# A minibinder for a Penicillium Cyanovirin-N domain-containing protein

The target is a Cyanovirin-N domain-containing protein from Penicillium.

Target sequence: MDATENLRIAKSDRDTWLMGDCYNDVTGRWNFDTLLLDSCLGDERGEFAWGGSEFTEDAYNIRFNAHEGASDQPILRAELRDSAGRFHEKDKNLSERIKNTTERAQQSERGPNGHYDYLTAILLLHRIKG

Starting binder: MESKLEIIIKILQLIIRVLQFIILKLNRMRRRIEEKGKGKKGKKKVKKIEKMIDAILRMILKLKKSLLFYEKQKQQQQ

Every structure and outcome here is a computer's prediction of the interface, and none is a laboratory measurement.

## Around the target's F32 and W30

We begin with L57E. The binder's L57, on helix 2, packs against the target's M19 and F32. This candidate comes out behind in the prediction. The glutamate pairs with the target's R8 and still reaches F32, but it leaves M19 and the binder shifts. The salt bridge probably cannot repay the cost of putting a charge on a hydrophobic patch.

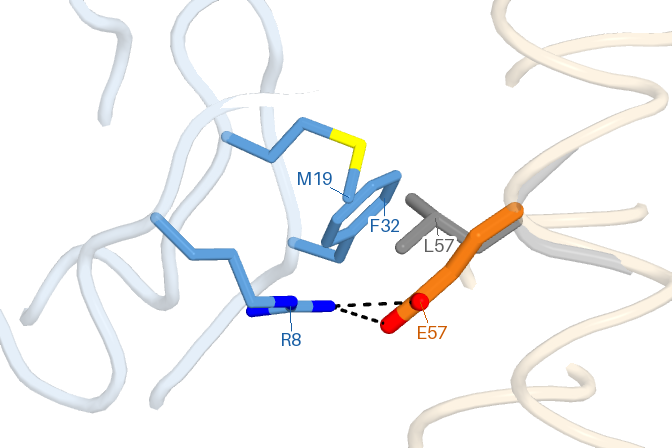
L57E beside the target's R8, M19 and F32, with the old side chain in gray, the new one in orange and target residues in blue. In every panel, a dashed line is a polar contact in that particular model; the text counts only contacts that most of the models share.

Next is L24Q, on helix 1, where the leucine rests against the target's W30. The candidate ranks about level with the starting design, which remains our template. Glutamine hydrogen-bonds to the W30 backbone, apparently a fair exchange for the leucine's packing.

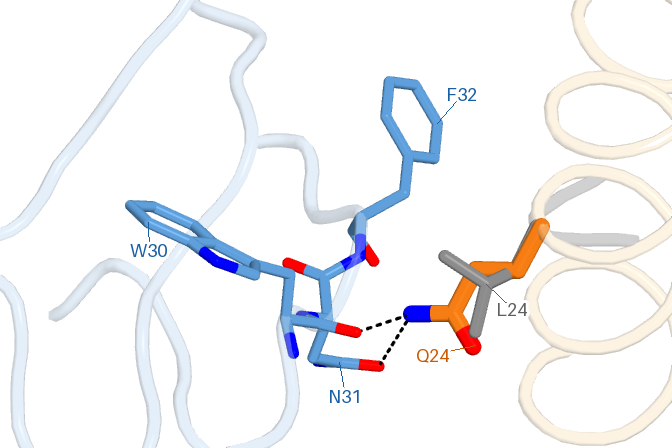
L24Q with the target's W30, N31 and F32.

Now take Q20H+I23D+L67Y. The binder's Q20 and I23 both lie against the target's F32, Q20 also hydrogen-bonds to the target's D33, and L67 has no lasting partner. By the model, this candidate is much less likely to bind, and it finds no reliable placement. Aspartate against an aromatic face is a plausible culprit, though we cannot separate the mutations.

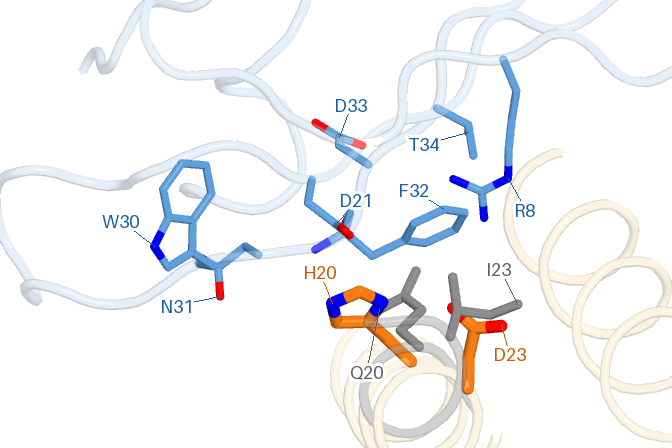
Q20H and I23D from Q20H+I23D+L67Y, near the target's F32, D33 and T34.

What about I23V alone? It removes one carbon from the isoleucine that sits on the target's F32. The candidate ranks far lower, with no dependable binding position. Valine is still hydrophobic, so I suspect that reach and shape matter here as well.

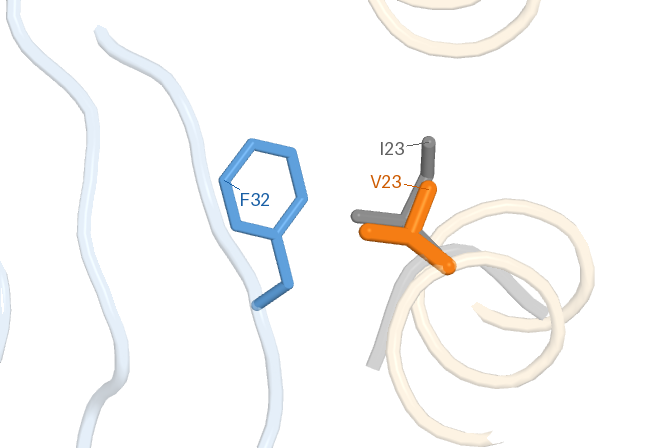
I23V next to the target's F32.

In L24Q+I60V, we change the leucine on the target's W30 together with a helix 2 isoleucine that only grazes the target's F32 and T34. This comes out ahead in the prediction and becomes the template. Q24 packs against W30, while V60 just brushes T34. Since L24Q alone is neutral, the gain presumably comes from I60V or the pairing, but the contacts don't show how.

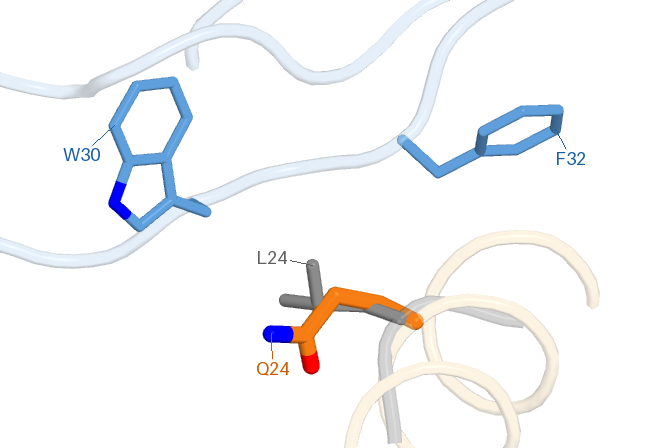
L24Q from L24Q+I60V, with the target's W30 and F32.

## Helix 2 and the strands around W17

I23M+L61Y changes the isoleucine on the target's F32 and the leucine lying across the target's W17 and T34. We get what is expected to be a much weaker binder, with no trustworthy pose. Position 23 has already proved sensitive, so we cannot pin this on the tyrosine.

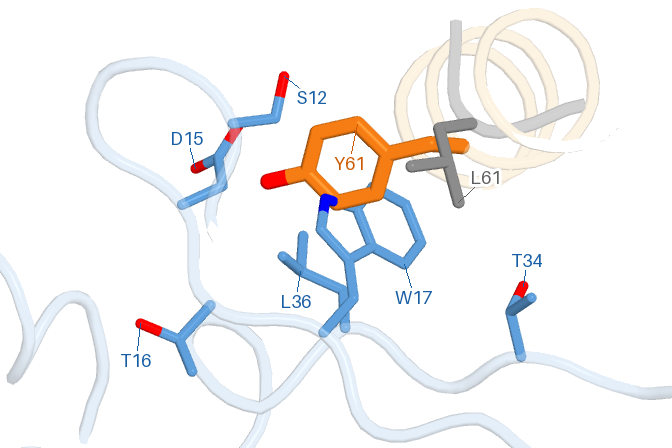
L61Y from I23M+L61Y, near the target's S12, W17 and T34.

Consider Q24E+L61F+K64H. The binder's Q24 sits on the target's W30, and L61 on W17 and T34. K64 lies along W17, forms a salt bridge with the target's D33, and hydrogen-bonds to both the side chain and backbone of T34. The candidate ranks lower. In a shifted pose, F61 adds the target's S12 and M19, but E24 makes only glancing contact and H64 keeps only W17. Histidine is shorter than lysine and mostly uncharged, so those lost polar bonds may be part of the cost.

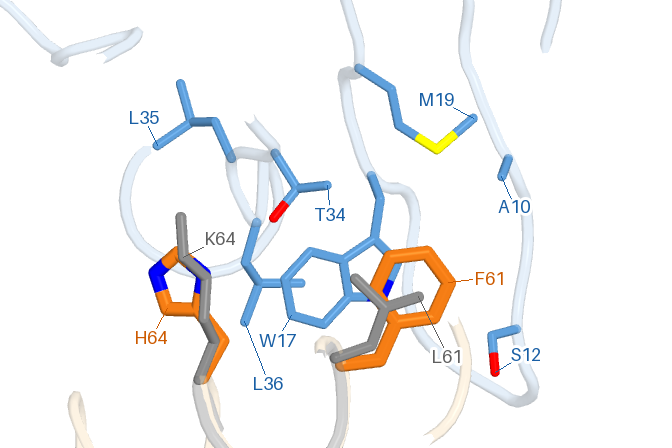
L61F and K64H from Q24E+L61F+K64H, with the target's S12, W17, M19 and T34.

Further along helix 2, L68M replaces the leucine that meets the target's L36. The prediction is essentially unchanged, and we keep the template. Methionine meets L36 too, which suggests that either hydrophobic side chain can serve.

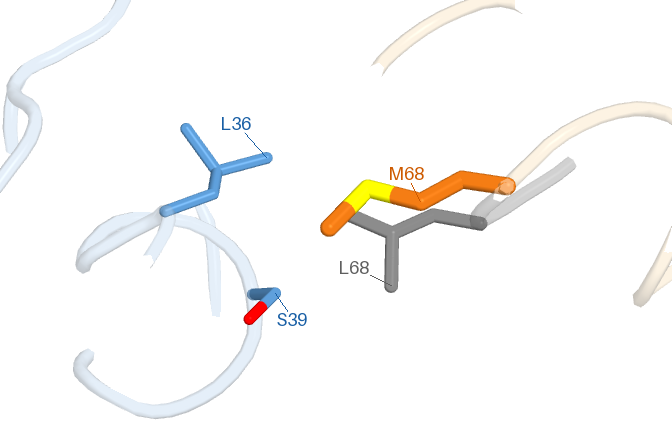
L68M with the target's L36 and S39.

I23M+K65R alters the isoleucine on the target's F32 and a lysine that lies against the target's W17 and pairs with its D15. The candidate falls far behind in the prediction and cannot be placed with confidence. Arginine preserves the charge, so suspicion falls on I23M, although neither mutation is tested alone.

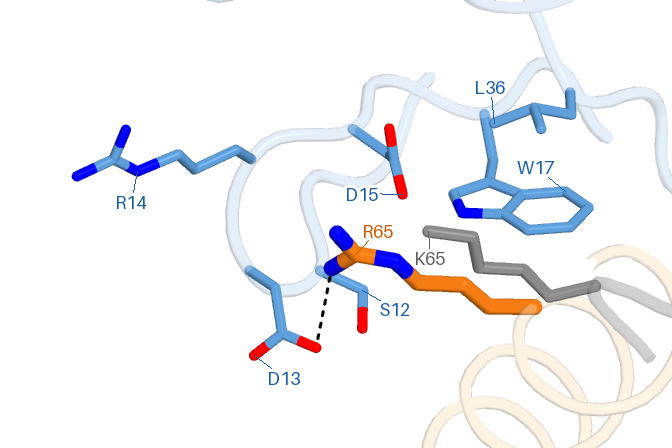
K65R from I23M+K65R, near the target's D15, W17 and L36.

Then we have E2Q+K65T+L68P. The binder's E2 has no regular partner, K65 engages the target's D15 and W17, and L68 meets the target's L36. This one ranks much lower, and its position on the target is uncertain. Threonine cannot form the salt bridge, and proline tends to break helices; either could be responsible.

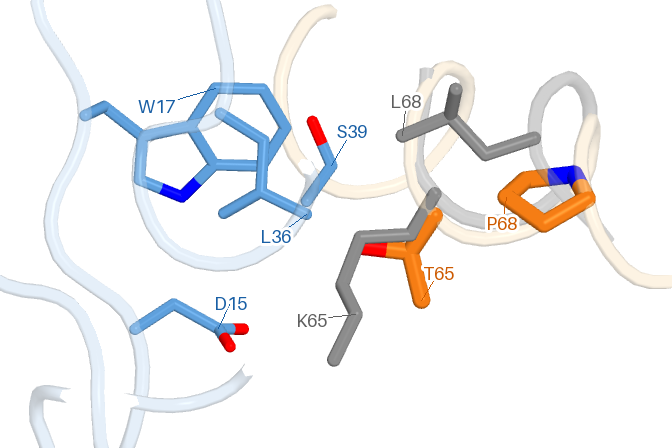
K65T and L68P from E2Q+K65T+L68P, with the target's D15, W17 and L36.

K64R+K65G+L68A changes both lysines, which pair with the target's D33 and D15, plus the leucine on the target's L36. The model makes this candidate far less likely to bind and offers no firm pose. Glycine and alanine strip away side-chain contact, and glycine may also loosen the helix, so we learn little about arginine at 64.

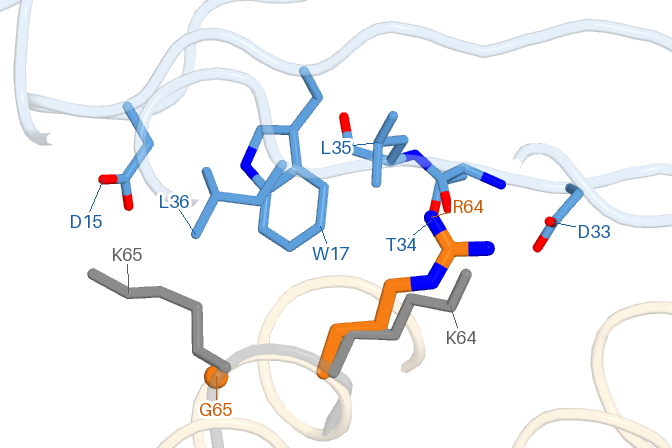
K64R and K65G from K64R+K65G+L68A, near the target's D15, W17, D33 and T34.

## Helix 1 near Y118, and position 61

In L14E+R17H+L61T, the binder's L14 has no steady contact, its R17 packs against and hydrogen-bonds to the target's Y118, and its L61 covers the target's W17 and T34. The result is expected to be a far weaker binder, with no convincing placement. Threonine offers less hydrophobic surface and histidine less reach than the residues they replace, and both losses may count.

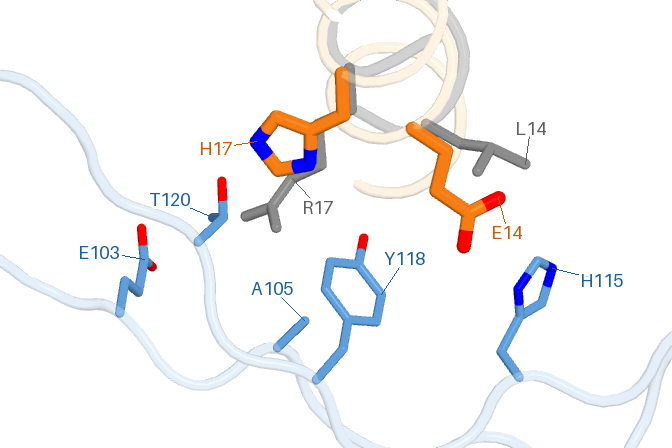
L14E and R17H from L14E+R17H+L61T, near the target's H115, Y118 and T120.

R17K+Q24H+R31Y runs along helix 1, where the binder's R17 holds the target's Y118, Q24 rests on W30, and R31 pairs with the target's D21. It comes out far behind in the prediction, without a reliable pose. Tyrosine cannot replace that salt bridge, but the other mutations may share the blame.

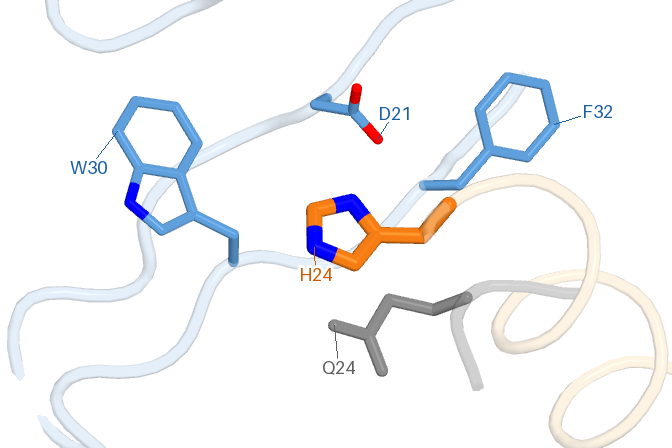
Q24H from R17K+Q24H+R31Y, with the target's D21, W30 and F32.

Now L61F by itself, replacing the leucine on the target's W17 and T34. The candidate ranks higher and becomes the template. The ring keeps those partners and extends to the target's S12 and M19, probably filling this surface more completely. The binder shifts: Q24 hydrogen-bonds to the target's F32 backbone in place of Q20, N27 bonds to the target's D21, and K64 loses its salt bridge. We can now infer that the setback with Q24E+L61F+K64H involves Q24E, K64H or both.

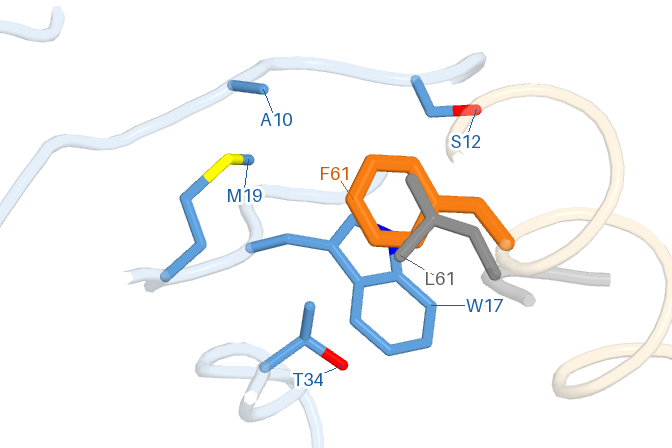
L61F with the target's S12, W17, M19 and T34.

## The D21 side and the periphery

With N27T+K65L+L68M, we change the binder's N27, which bonds to the target's D21 and touches F32; K65, on the target's D15 and W17; and L68, which now only skims the target's L36. By the model, binding is much less likely. The binder adopts a different pose, with T27 grazing the target's R8 and M19 and neither L65 nor M68 holding a contact. L68M is tolerated in the earlier template, so the lost polar interactions are likelier causes.

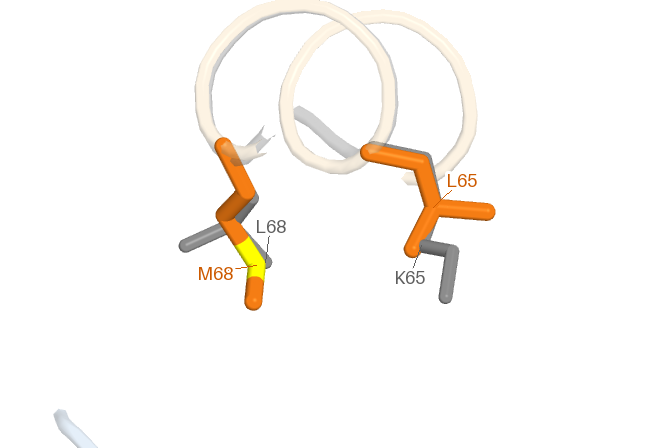
K65L and L68M from N27T+K65L+L68M, with no target residue near enough to draw.

Next comes R30Q+K40G+Q75K. In this template the binder's R30 forms a salt bridge with the target's D21, while K40 and Q75 have no consistent partners. The candidate ranks lower. It sits differently, with Q30 only brushing the target's R8 and the other two positions still unengaged. Losing the charge pair may explain this, as might glycine within helix 2.

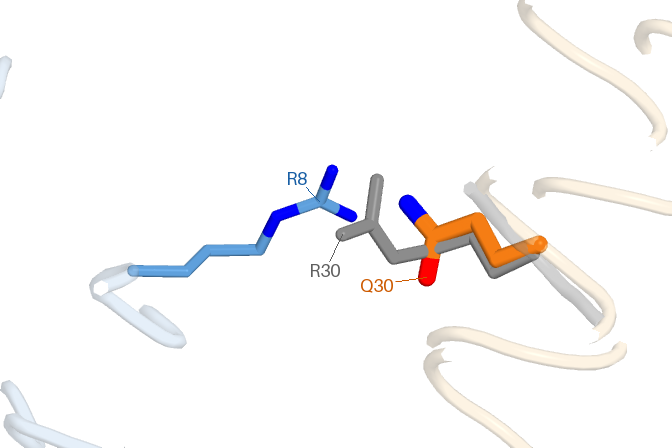
R30Q from R30Q+K40G+Q75K, beside the target's R8.

E2L+G39S+E50Q changes binder residues in helix 1, the loop and helix 2, none in steady contact with the target. This is expected to be a stronger binder, and we carry it forward. The new side chains make no lasting contacts either, but the pose shifts. The binder's Q20 regains its hold on the target's F32 and bonds to D33, while Q24 and N27 give up hydrogen bonds. The effect looks indirect, perhaps through charge or fold stability, and we cannot credit any one mutation.

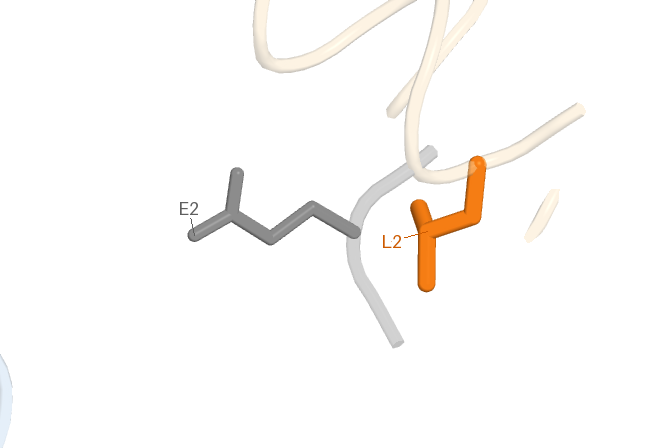
E2L from E2L+G39S+E50Q, with no target residue near enough to draw.

In F21Y+I23V, the binder's F21 has no regular contact, and I23 rests on the target's F32. The candidate comes out behind in the prediction. V23 still touches F32, but the binder shifts, and Q20 loses F32 and D33 as Q24 and N27 pick up hydrogen bonds. That fits the idea that isoleucine helps seat helix 1, although F21Y may contribute.

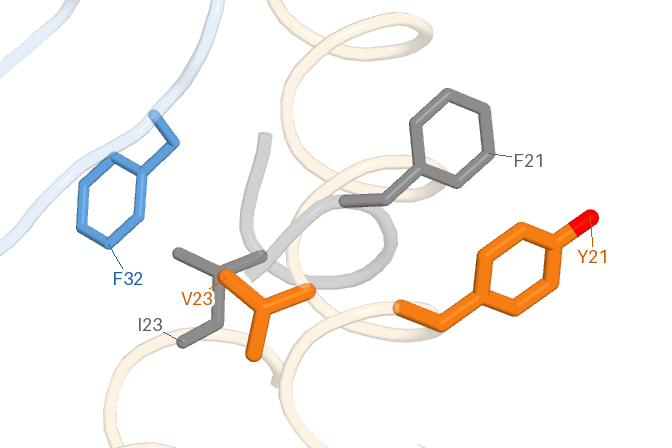
F21Y+I23V with the target's F32.

## The whole interface

Our best design carries E2L+L24Q+G39S+E50Q+I60V+L61F. It ranks far higher than the start, and its predicted interface is confident.

Final binder: MLSKLEIIIKILQLIIRVLQFIIQKLNRMRRRIEEKGKSKKGKKKVKKIQKMIDAILRMVFKLKKSLLFYEKQKQQQQ

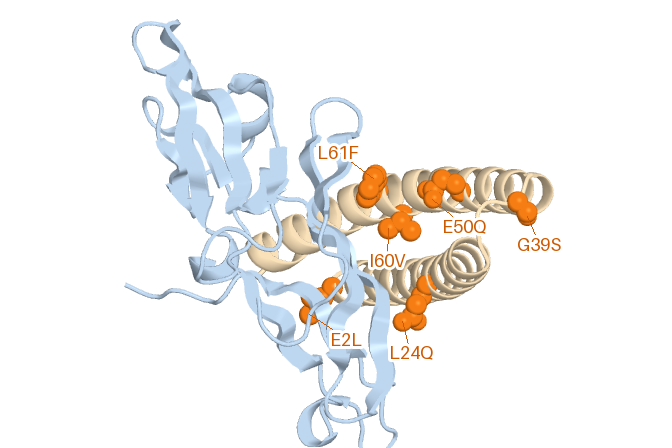
The final complex, with the target in pale blue, the binder in pale orange and the side chains that differ from the start as orange spheres.

So what does this target want? The predictions favor hydrophobic cover over its exposed strands: the binder's I23 on the target's F32, L57 on M19 and F32, and F61 across S12, W17, M19 and T34. Leucine or methionine at binder position 68 suits the target's L36.

Around that core, they favor long polar side chains. The binder's Q20 hydrogen-bonds to the target's F32 backbone, D33 and T34, and Q24 to the W30 backbone, though leucine does about as well at 24 in the starting design. Positive residues meet the target's aspartates: K64 with D33, while also bonding to T34; K65 with D15; and R31 with D21. The case for keeping Q20 and these charges rests on their contacts and on candidates with several mutations, so it is less certain.

The predictions argue against shortening I23, and no candidate that replaces it comes out ahead. They also disfavor glutamate at 57 and combinations that remove the salt bridges or put glycine or proline into helix 2.